User: An isoleucine sits on a helix of Ahrensia gluconokinase, in a small nonpolar patch bordered by charged side chains. What does a 64-residue minibinder need to fit there?

Target: MNALTTSPSIIIMGVCGAGKSAIGTALAKSLNYAFVEADDFHSPSNREKMMNGIALTDDDRLPWLDSIAQAALGLRRNGNVPVIACSALKRSYRRILSAKLSGAFFVHLTAERSLLVERLETRQSHFVGVPLLDSQLASLEPLEDSEEGVTLDCSQSLAVITQQAITALKPFMKSA

Starting binder: MKTLEEEFAELSREEKLKFLKNMFKNYLFAAKYMKEDGFSDENVAKIYSEGLEQFDYYYDKFLK

Backbone model:
């Protein structure tokens, strides 16, 4: 646990369909924090691979994770606290982010597969499907006890999940 | 709101050293899990080097 009195950077993690961006945006608004969308930071090389249907490797993801961290550190240098929507499915990815950010608090949004499938099938977008969900579920490494964070049920309303995240964060937030 | 560097500067020397120890340990854990996941040796070494650079930056700026 960090000895600093500054509130930690917050990472909203989970598989597709979990509502990471919606929760991240709502949480940032409630706390007057700054929202960061991790998907905005893929390198041109990664985007080229994705356009060509080539799966990204862990090494391909390192520049992406670094770009996310650099954006978040820029916000912190300006006196903001970042809330980052990022899948962060593997422990290595979470440890890289936490190291670069000098500590992070993870909010893992979960639900039963059937709920996530239902959400993906009823969305207006036709670009995210069940095969991606299953690939992400297979890759997901749940938060470890040594990691600072909370796991929340994403079947609940946006307001309820946001309040649960705030409650879980309070012991890690320090007043000025 | 205070920046990370502003808060670090206000810590006692003992607290600063504890923070740097924990920060470097976080880089070591990152490198450990990267190695286990099969990241290239070059990228694992880059994470070690970054951890040392961050340690030196804070030590030289605030503890020297």
């Amino acid at each position: 646990m960090n000895a600093l009195t500054t509130s930690p950077s917050i990472i909203i993690m989970g598989v597709c369909g979990a509502g990471k961006s919606a929760i991240g945006t709502a949480l940032a608004k409630s706390l007057n924090y700054a929202f960061v969308e991790a998907d905005d930071f893929h390198s041109p090389s990664n985007r080229e691979k994705m356009m060509n249907g080539i799966a990204l490797t862990d090494d391909d993801r390192l520049p992406w994770l670094d770009s996310i961290a650099q954006a978040a550190l820029g916000l912190r240098r300006n006196g903001n606290v970042p809330v980052i929507a990022c899948s962060a499915l593997k422990r290595s990815y979470r440890r890289i982010l936490s190291a670069k950010l000098s500590g992070a608090f993870f909010v893992h949004l979960t639900a039963e597969r059937s709920l996530l499938v239902e959400r993906l099938e009823t969305r207006q977008s036709h670009f995210v499907g069940v095969p991606l969900l299953d690939s992400q579920l297979a890759s997901l490494e749940p938060l470890e006890d040594s990691e600072e964070g909370v796991t929340l049920d994403c079947s609940q309303s946006l307001a309820v999940i946001t309040q649960q995240a705030i409650t879980a964060l309070k012991p890690f937030m320090k007043s000025a | 709101m205070k920046t990370l560097e502003e808060e670090f500067a206000e810590l006692s020397r003992e607290e600063k050293l504890k923070f740097l120890k924990n920060m470097f340990k976080n880089y070591l854990f990152a490198a450990k899990y990267m190695k286990e996941d099969g990241f290239s040796d070059e990228n694992v070494a880059k994470i070690y080097s970054e951890g040392l650079e961050q340690f030196d930056y804070y030590y030289d700026k605030f503890l020297k």

Expert: That isoleucine is target I96, covered by binder A30, M34 and F39. All structures and mutation effects here are inferred from computed predictions, not measured. Each design mutates the parent, the best binder so far.

User: What does E6M do? This glutamate in the binder's first helix has no steady target contact.

Expert: It is predicted to be neutral, so the parent stays. Methionine finds no steady partner either, which may explain the indifference.

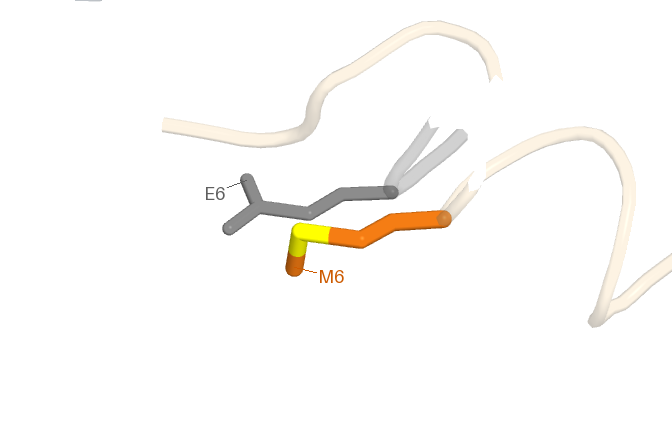
Binder E6M, with the old side chain gray and the new orange; target residues, blue in other close-ups, are too distant to appear. These views use one predicted model apiece and draw its polar contacts as dashes; the text follows the consensus of the predictions, so the two can differ.

User: And F29L/A30E, in the second helix? Binder F29 grazes target R95, while A30 rests against target R95 and I96.

Expert: Predicted affinity falls sharply, and the pair is dropped. No reliable binding arrangement emerges. Glutamate may be too large for alanine's niche, though the two effects cannot be separated.

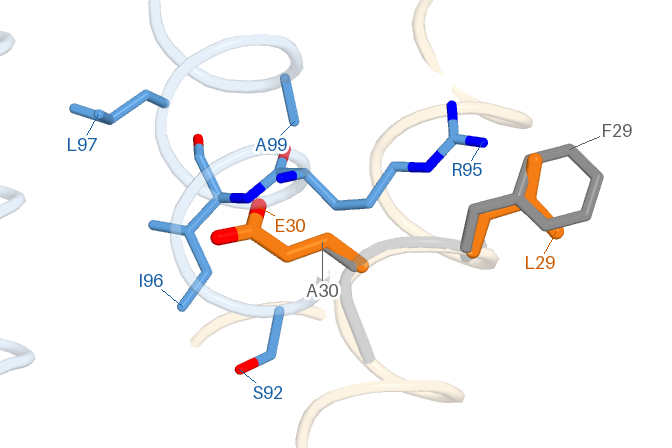
F29L/A30E overlaid on the parent's pose, near target R95, I96 and A99.

User: What about F39R/N43R? Binder loop residue F39 contacts target D58, D59, Y93 and I96. In the third helix, binder N43 hydrogen-bonds to target D59 and touches target L62.

Expert: This is computed to be strongly unfavorable and is discarded. The binder cannot be placed with confidence. Despite the nearby aspartates, two long, charged side chains probably suit the nonpolar patch poorly.

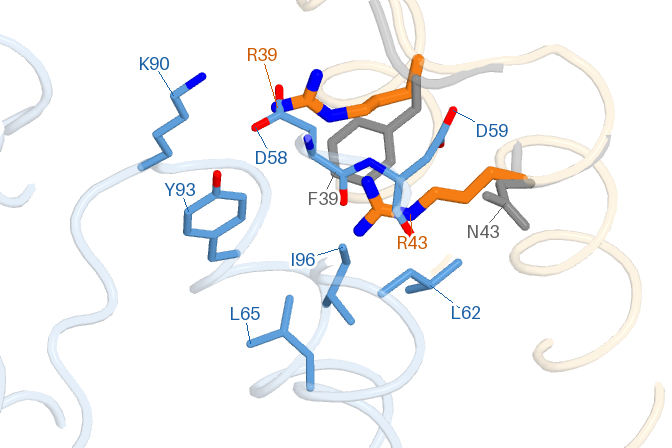
F39R/N43R overlaid on the parent's pose, near target D58, D59, L62 and I96.

User: How does F29K/E50M fare? Binder F29 brushes target R95, and E50, in the third helix, forms a salt bridge with target K100 while lying near the like-charged target D66.

Expert: Predicted affinity drops steeply, so the parent stands. The binder shifts, putting its K29 against target A99 and its M50 against target L62, P63 and D66. Losing the salt bridge may outweigh any relief from repulsion, but F29K could also contribute.

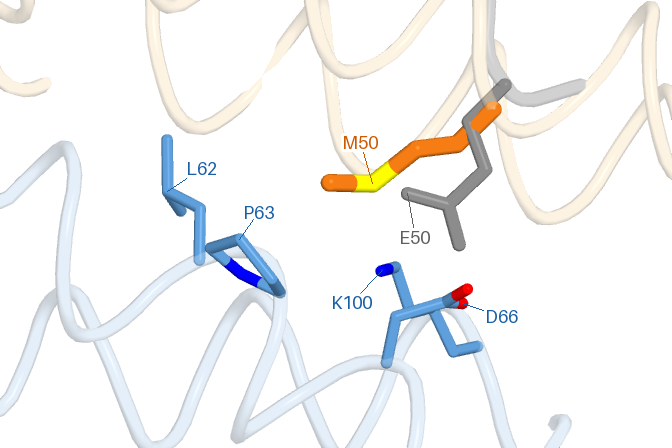
E50M, with the parent overlaid on the new pose, near target L62, P63, D66 and K100.

User: And K2H/D37Y? Binder K2, near the N-terminus, skims target T6. Binder D37, in the second helix, hydrogen-bonds to target S92 near the target's acidic D58 and E141.

Expert: The pair is predicted to be highly deleterious and is not kept. With the pose uncertain, one guess is that tyrosine is too bulky to preserve aspartate's hydrogen bond.

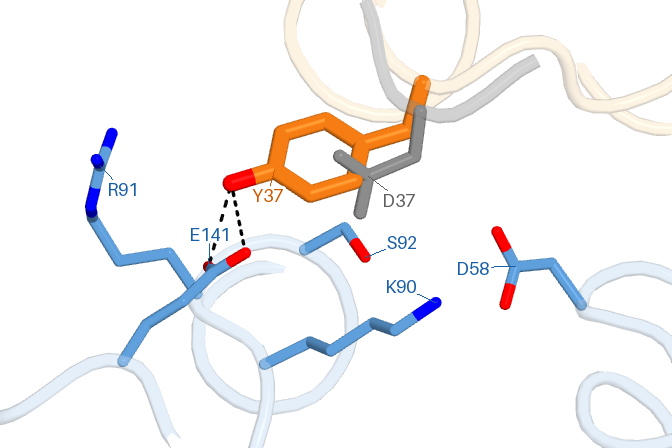
D37Y beside target D58, S92 and E141.

User: What happens with M1K/F39A? Binder M1 lies against target G79 and V81, and binder F39 reaches from target D58 to I96.

Expert: It is computed to be unfavorable, leaving the parent in place. Binder K1 retains target G79, while A39 only brushes target D58. Removing the ring probably leaves the patch underfilled, although that mutation is not isolated.

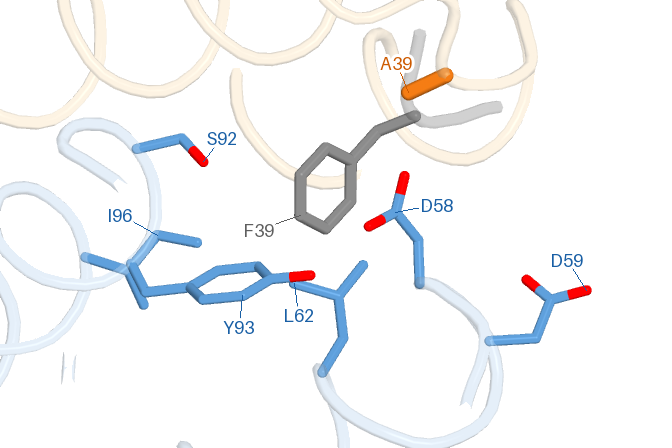
F39A facing target D58, Y93 and I96.

User: What of K2Q/M34L? Binder K2 hardly reaches target T6, while M34, in the second helix, leans on target L62 and I96.

Expert: A large fall in predicted affinity rules this out, and no dependable pose appears. Leucine is also nonpolar, but its branched shape may not fit where flexible methionine does. K2Q could share the blame.

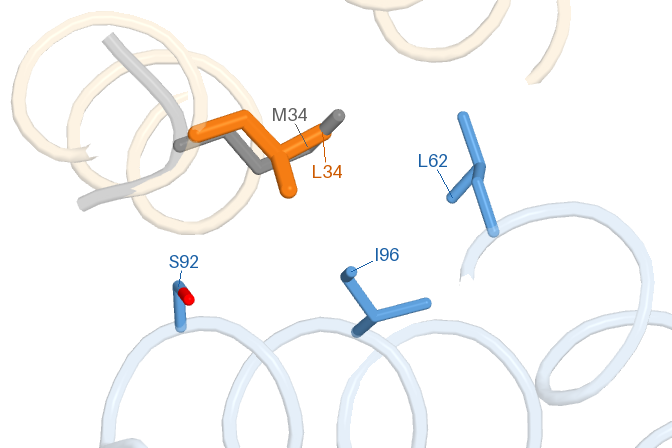
M34L beside target L62, S92 and I96.

User: And A30F/N43R? Binder A30 adjoins target R95 and I96, and binder N43 contacts target D59 and L62.

Expert: This is predicted to be strongly deleterious and is set aside. Its placement is unresolved. Both larger replacements for binder A30 fare badly, suggesting tight space, but N43R also appears in another poor design.

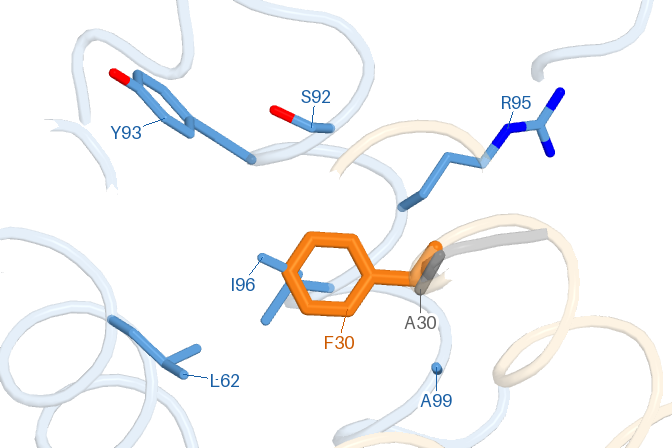
A30F overlaid on the parent's pose, near target S92, R95 and I96.

User: How about T3D/N43S? Binder T3, in the opening loop, touches target R77, and binder N43 bonds to target D59.

Expert: Predicted affinity holds about level, and the parent is retained. Binder D3 grazes target R76 and R77. Binder S43 loses target L62 but still hydrogen-bonds to target D59, so a small polar side chain may suffice.

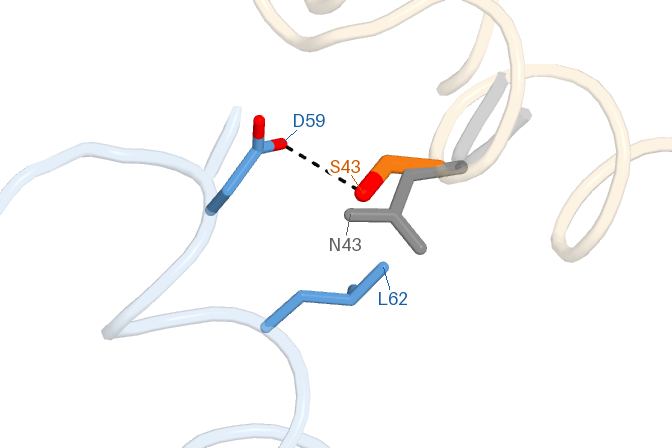
N43S beside target D59 and L62.

User: What does L11V/F39Y do? Binder L11, in the loop after the first helix, touches target L4, while binder F39 meets target D58, D59, Y93 and I96.

Expert: It is computed to be very unfavorable and is dropped. Binder V11 still touches target L4. Binder Y39 keeps target D58 and I96 and hydrogen-bonds to target S92, but leaves D59 and Y93. Binder E7 also loses hydrogen bonds to target T5 and T6, so the cost could arise at either end of the interface.

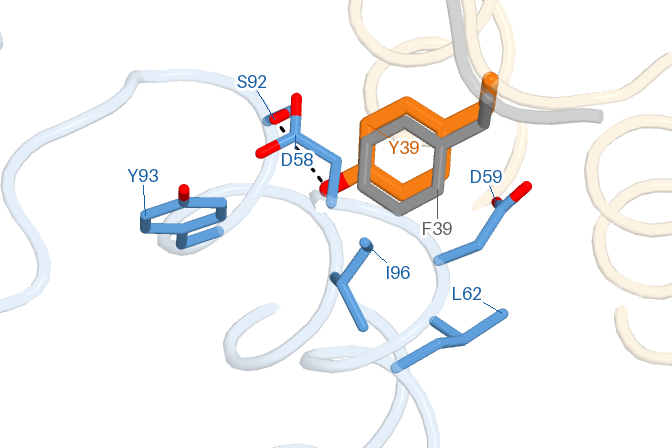
F39Y among target D58, S92, Y93 and I96.

User: And M23Q/N26R, in the second helix? Binder M23 has no steady partner, and N26 touches target A99.

Expert: Predicted affinity rises, making this the new parent. Binder Q23 hydrogen-bonds to target S102 and the backbone of target A99, while binder R26 lies along target A99, S102 and G103. Long polar side chains seem to suit this helix end and loop, though neither mutation can take sole credit.

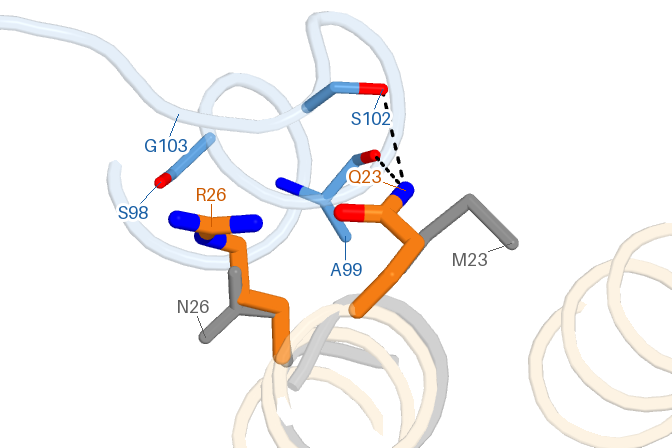
M23Q/N26R beside target S98, A99, S102 and G103.

User: What about N43Y/E50D? Binder N43 hydrogen-bonds to target D59, and binder E50 pairs with target K100.

Expert: The combination is predicted to be deleterious and is not adopted. Binder Y43 touches target L62 without the hydrogen bond, the shorter D50 scarcely reaches target K100, and binder S40 loses its backbone bond to target D59. Any of these lost polar links could matter.

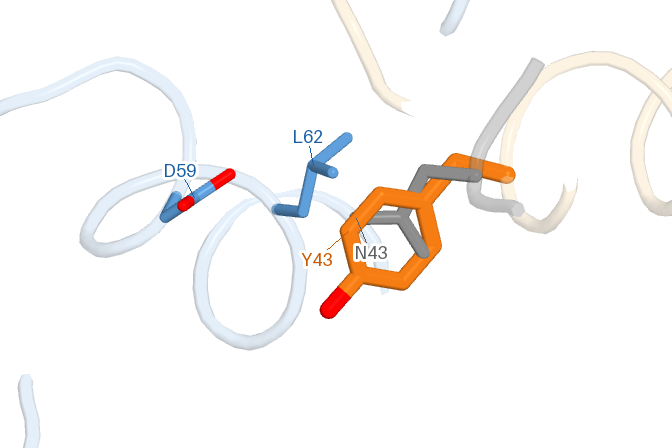
N43Y beside target D59 and L62.

User: And E15G/Y33L, in the second helix? Binder E15 has no steady contact, while Y33 rests on target R91, S92 and R95.

Expert: The computed effect is neutral, so the parent stays. Binder L33 keeps the same partners, and binder F29 settles against target R95. An aromatic ring appears dispensable at position 33.

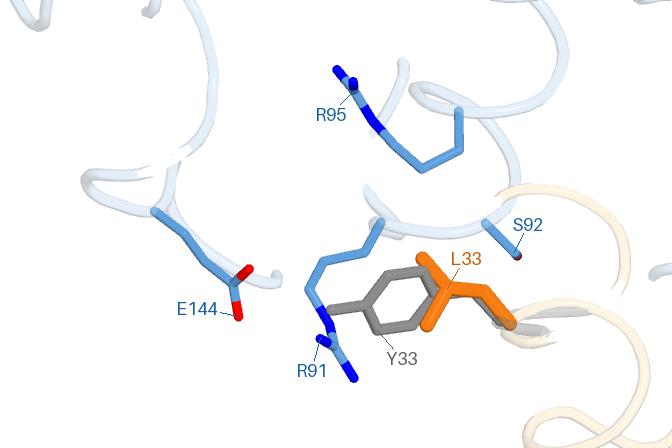
Y33L against target R91, S92 and R95.

User: How does R26G/F39M fare? Binder R26 follows target A99, S102 and G103, and binder F39 covers target Y93 and I96.

Expert: Predicted affinity falls, and neither mutation is kept. Binder G26 only grazes target R95 and A99, and binder Q23 loses its bond to target A99. Binder M39 reaches target D58, L62 and Y93 but misses I96. Reduced packing at either position may be responsible, and glycine also tends to destabilize helices.

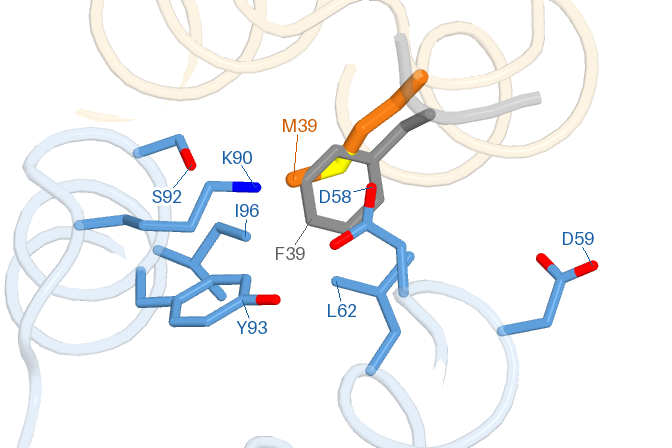
F39M among target D58, L62, Y93 and I96.

User: What of E15D/F39Y? Binder E15 lacks a steady partner, and F39 sits on the patch around target I96.

Expert: This is predicted to be neutral, and the parent remains. Binder D15 brushes target A3, while Y39 contacts target D58, L62 and I96 and hydrogen-bonds to target S92. Tyrosine can evidently be accommodated, so its earlier result may reflect L11V or the different parent.

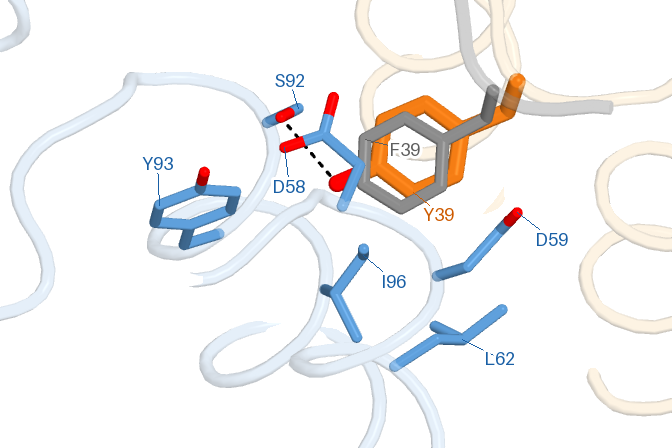
F39Y among target D58, L62, S92 and I96.

User: And Y27F/Q54N? Binder Y27, in the second helix, touches target A99, and binder Q54, in the third, skims target S102.

Expert: Predicted affinity is essentially unchanged, so the pair is not carried forward. Binder F27 still touches target A99, suggesting that the ring suffices for this contact. Binder N54 has no steady partner.

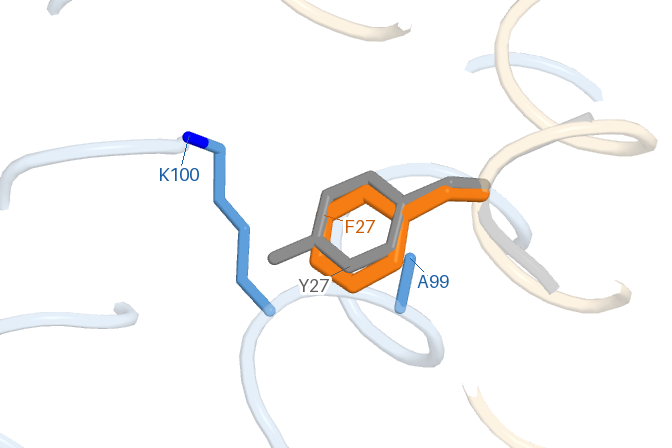
Y27F near target A99 and K100.

User: What does E6M do in this parent? Binder E6 still has no steady target contact.

Expert: Here it is computed to be favorable and joins the parent. Binder M6 makes no steady contact itself. Binder L4 gains packing against target T5 and R77, and binder F8 against target L4, while binder E7 and Q23 lose some hydrogen bonding. The first helix may settle differently, but the contacts do not clearly explain the gain.

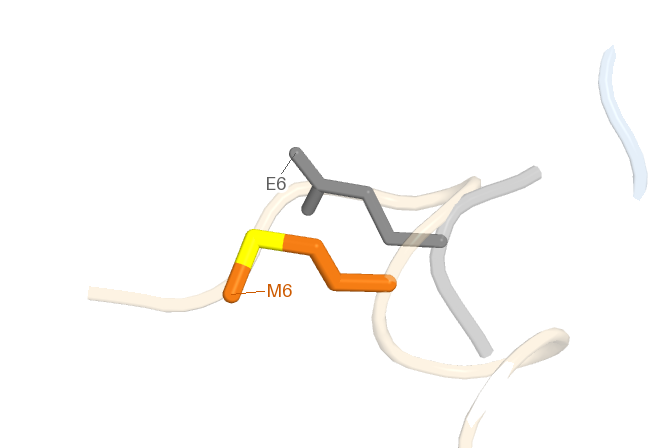
E6M, with no target residue near enough to draw.

User: And Q54K? In this parent, binder Q54 touches target M1 and L4 and hydrogen-bonds to the backbone of target N2.

Expert: It is predicted to be deleterious and is rejected. Binder K54 bonds to the backbone of target K100 instead. Binder E7 gains bonds to target T5, but binder L4 loses target T5, R76 and R77. Glutamine's amide may hold the target's N-terminal segment better than lysine does.

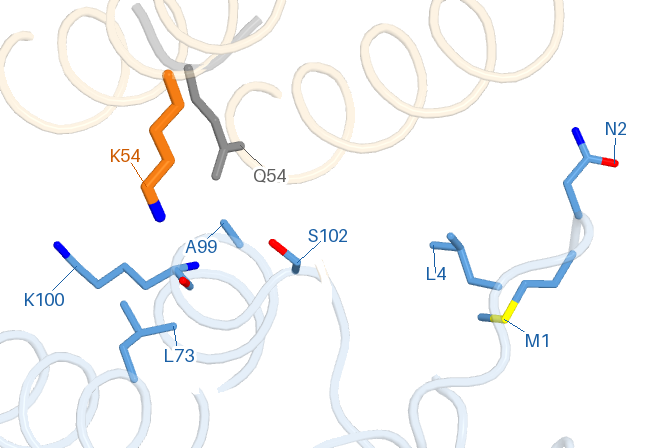
Q54K near target M1, N2, L4 and K100.

User: Which design is best overall?

Expert: The one carrying E6M/M23Q/N26R, with a confidently modelled interface and predicted affinity far above that of the starting binder.

Its sequence: MKTLEMEFAELSREEKLKFLKNQFKRYLFAAKYMKEDGFSDENVAKIYSEGLEQFDYYYDKFLK

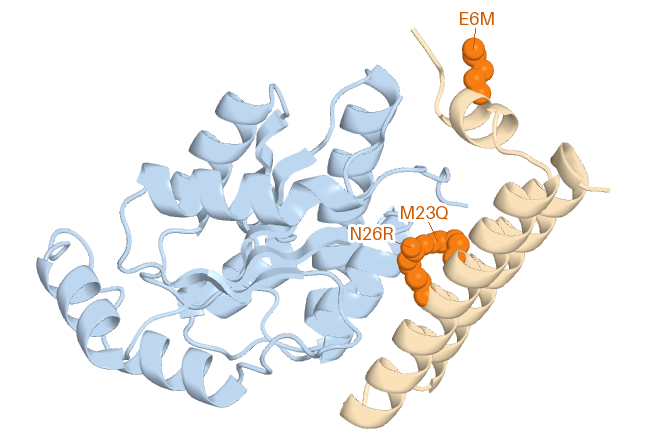
The final complex, with the target pale blue, the binder pale orange and the side chains of E6M/M23Q/N26R as orange spheres.

User: So what does this target want from a binder?

Expert: The predictions favor a close nonpolar fit around target L62 and I96, supplied by the binder's small A30, flexible M34 and aromatic F39. Around that core, they favor polar links from binder D37 to target S92, from asparagine or serine at binder position 43 to target D59, and from binder E50 to target K100. Binder Q23 and R26 extend the interface along target A99 to G103. With those present, binder M6 is predicted to be beneficial, and binder Q54 then engages the target's N-terminus. Binder positions 27 and 33 appear more forgiving.

The predictions disfavor designs with bulk at binder position 30 or 37, leucine at 34, a nonaromatic residue at 39, large side chains at 43, glycine at 26, lysine at 54 or no salt bridge from 50. Most of these mutations come in pairs, so their individual costs remain inferences.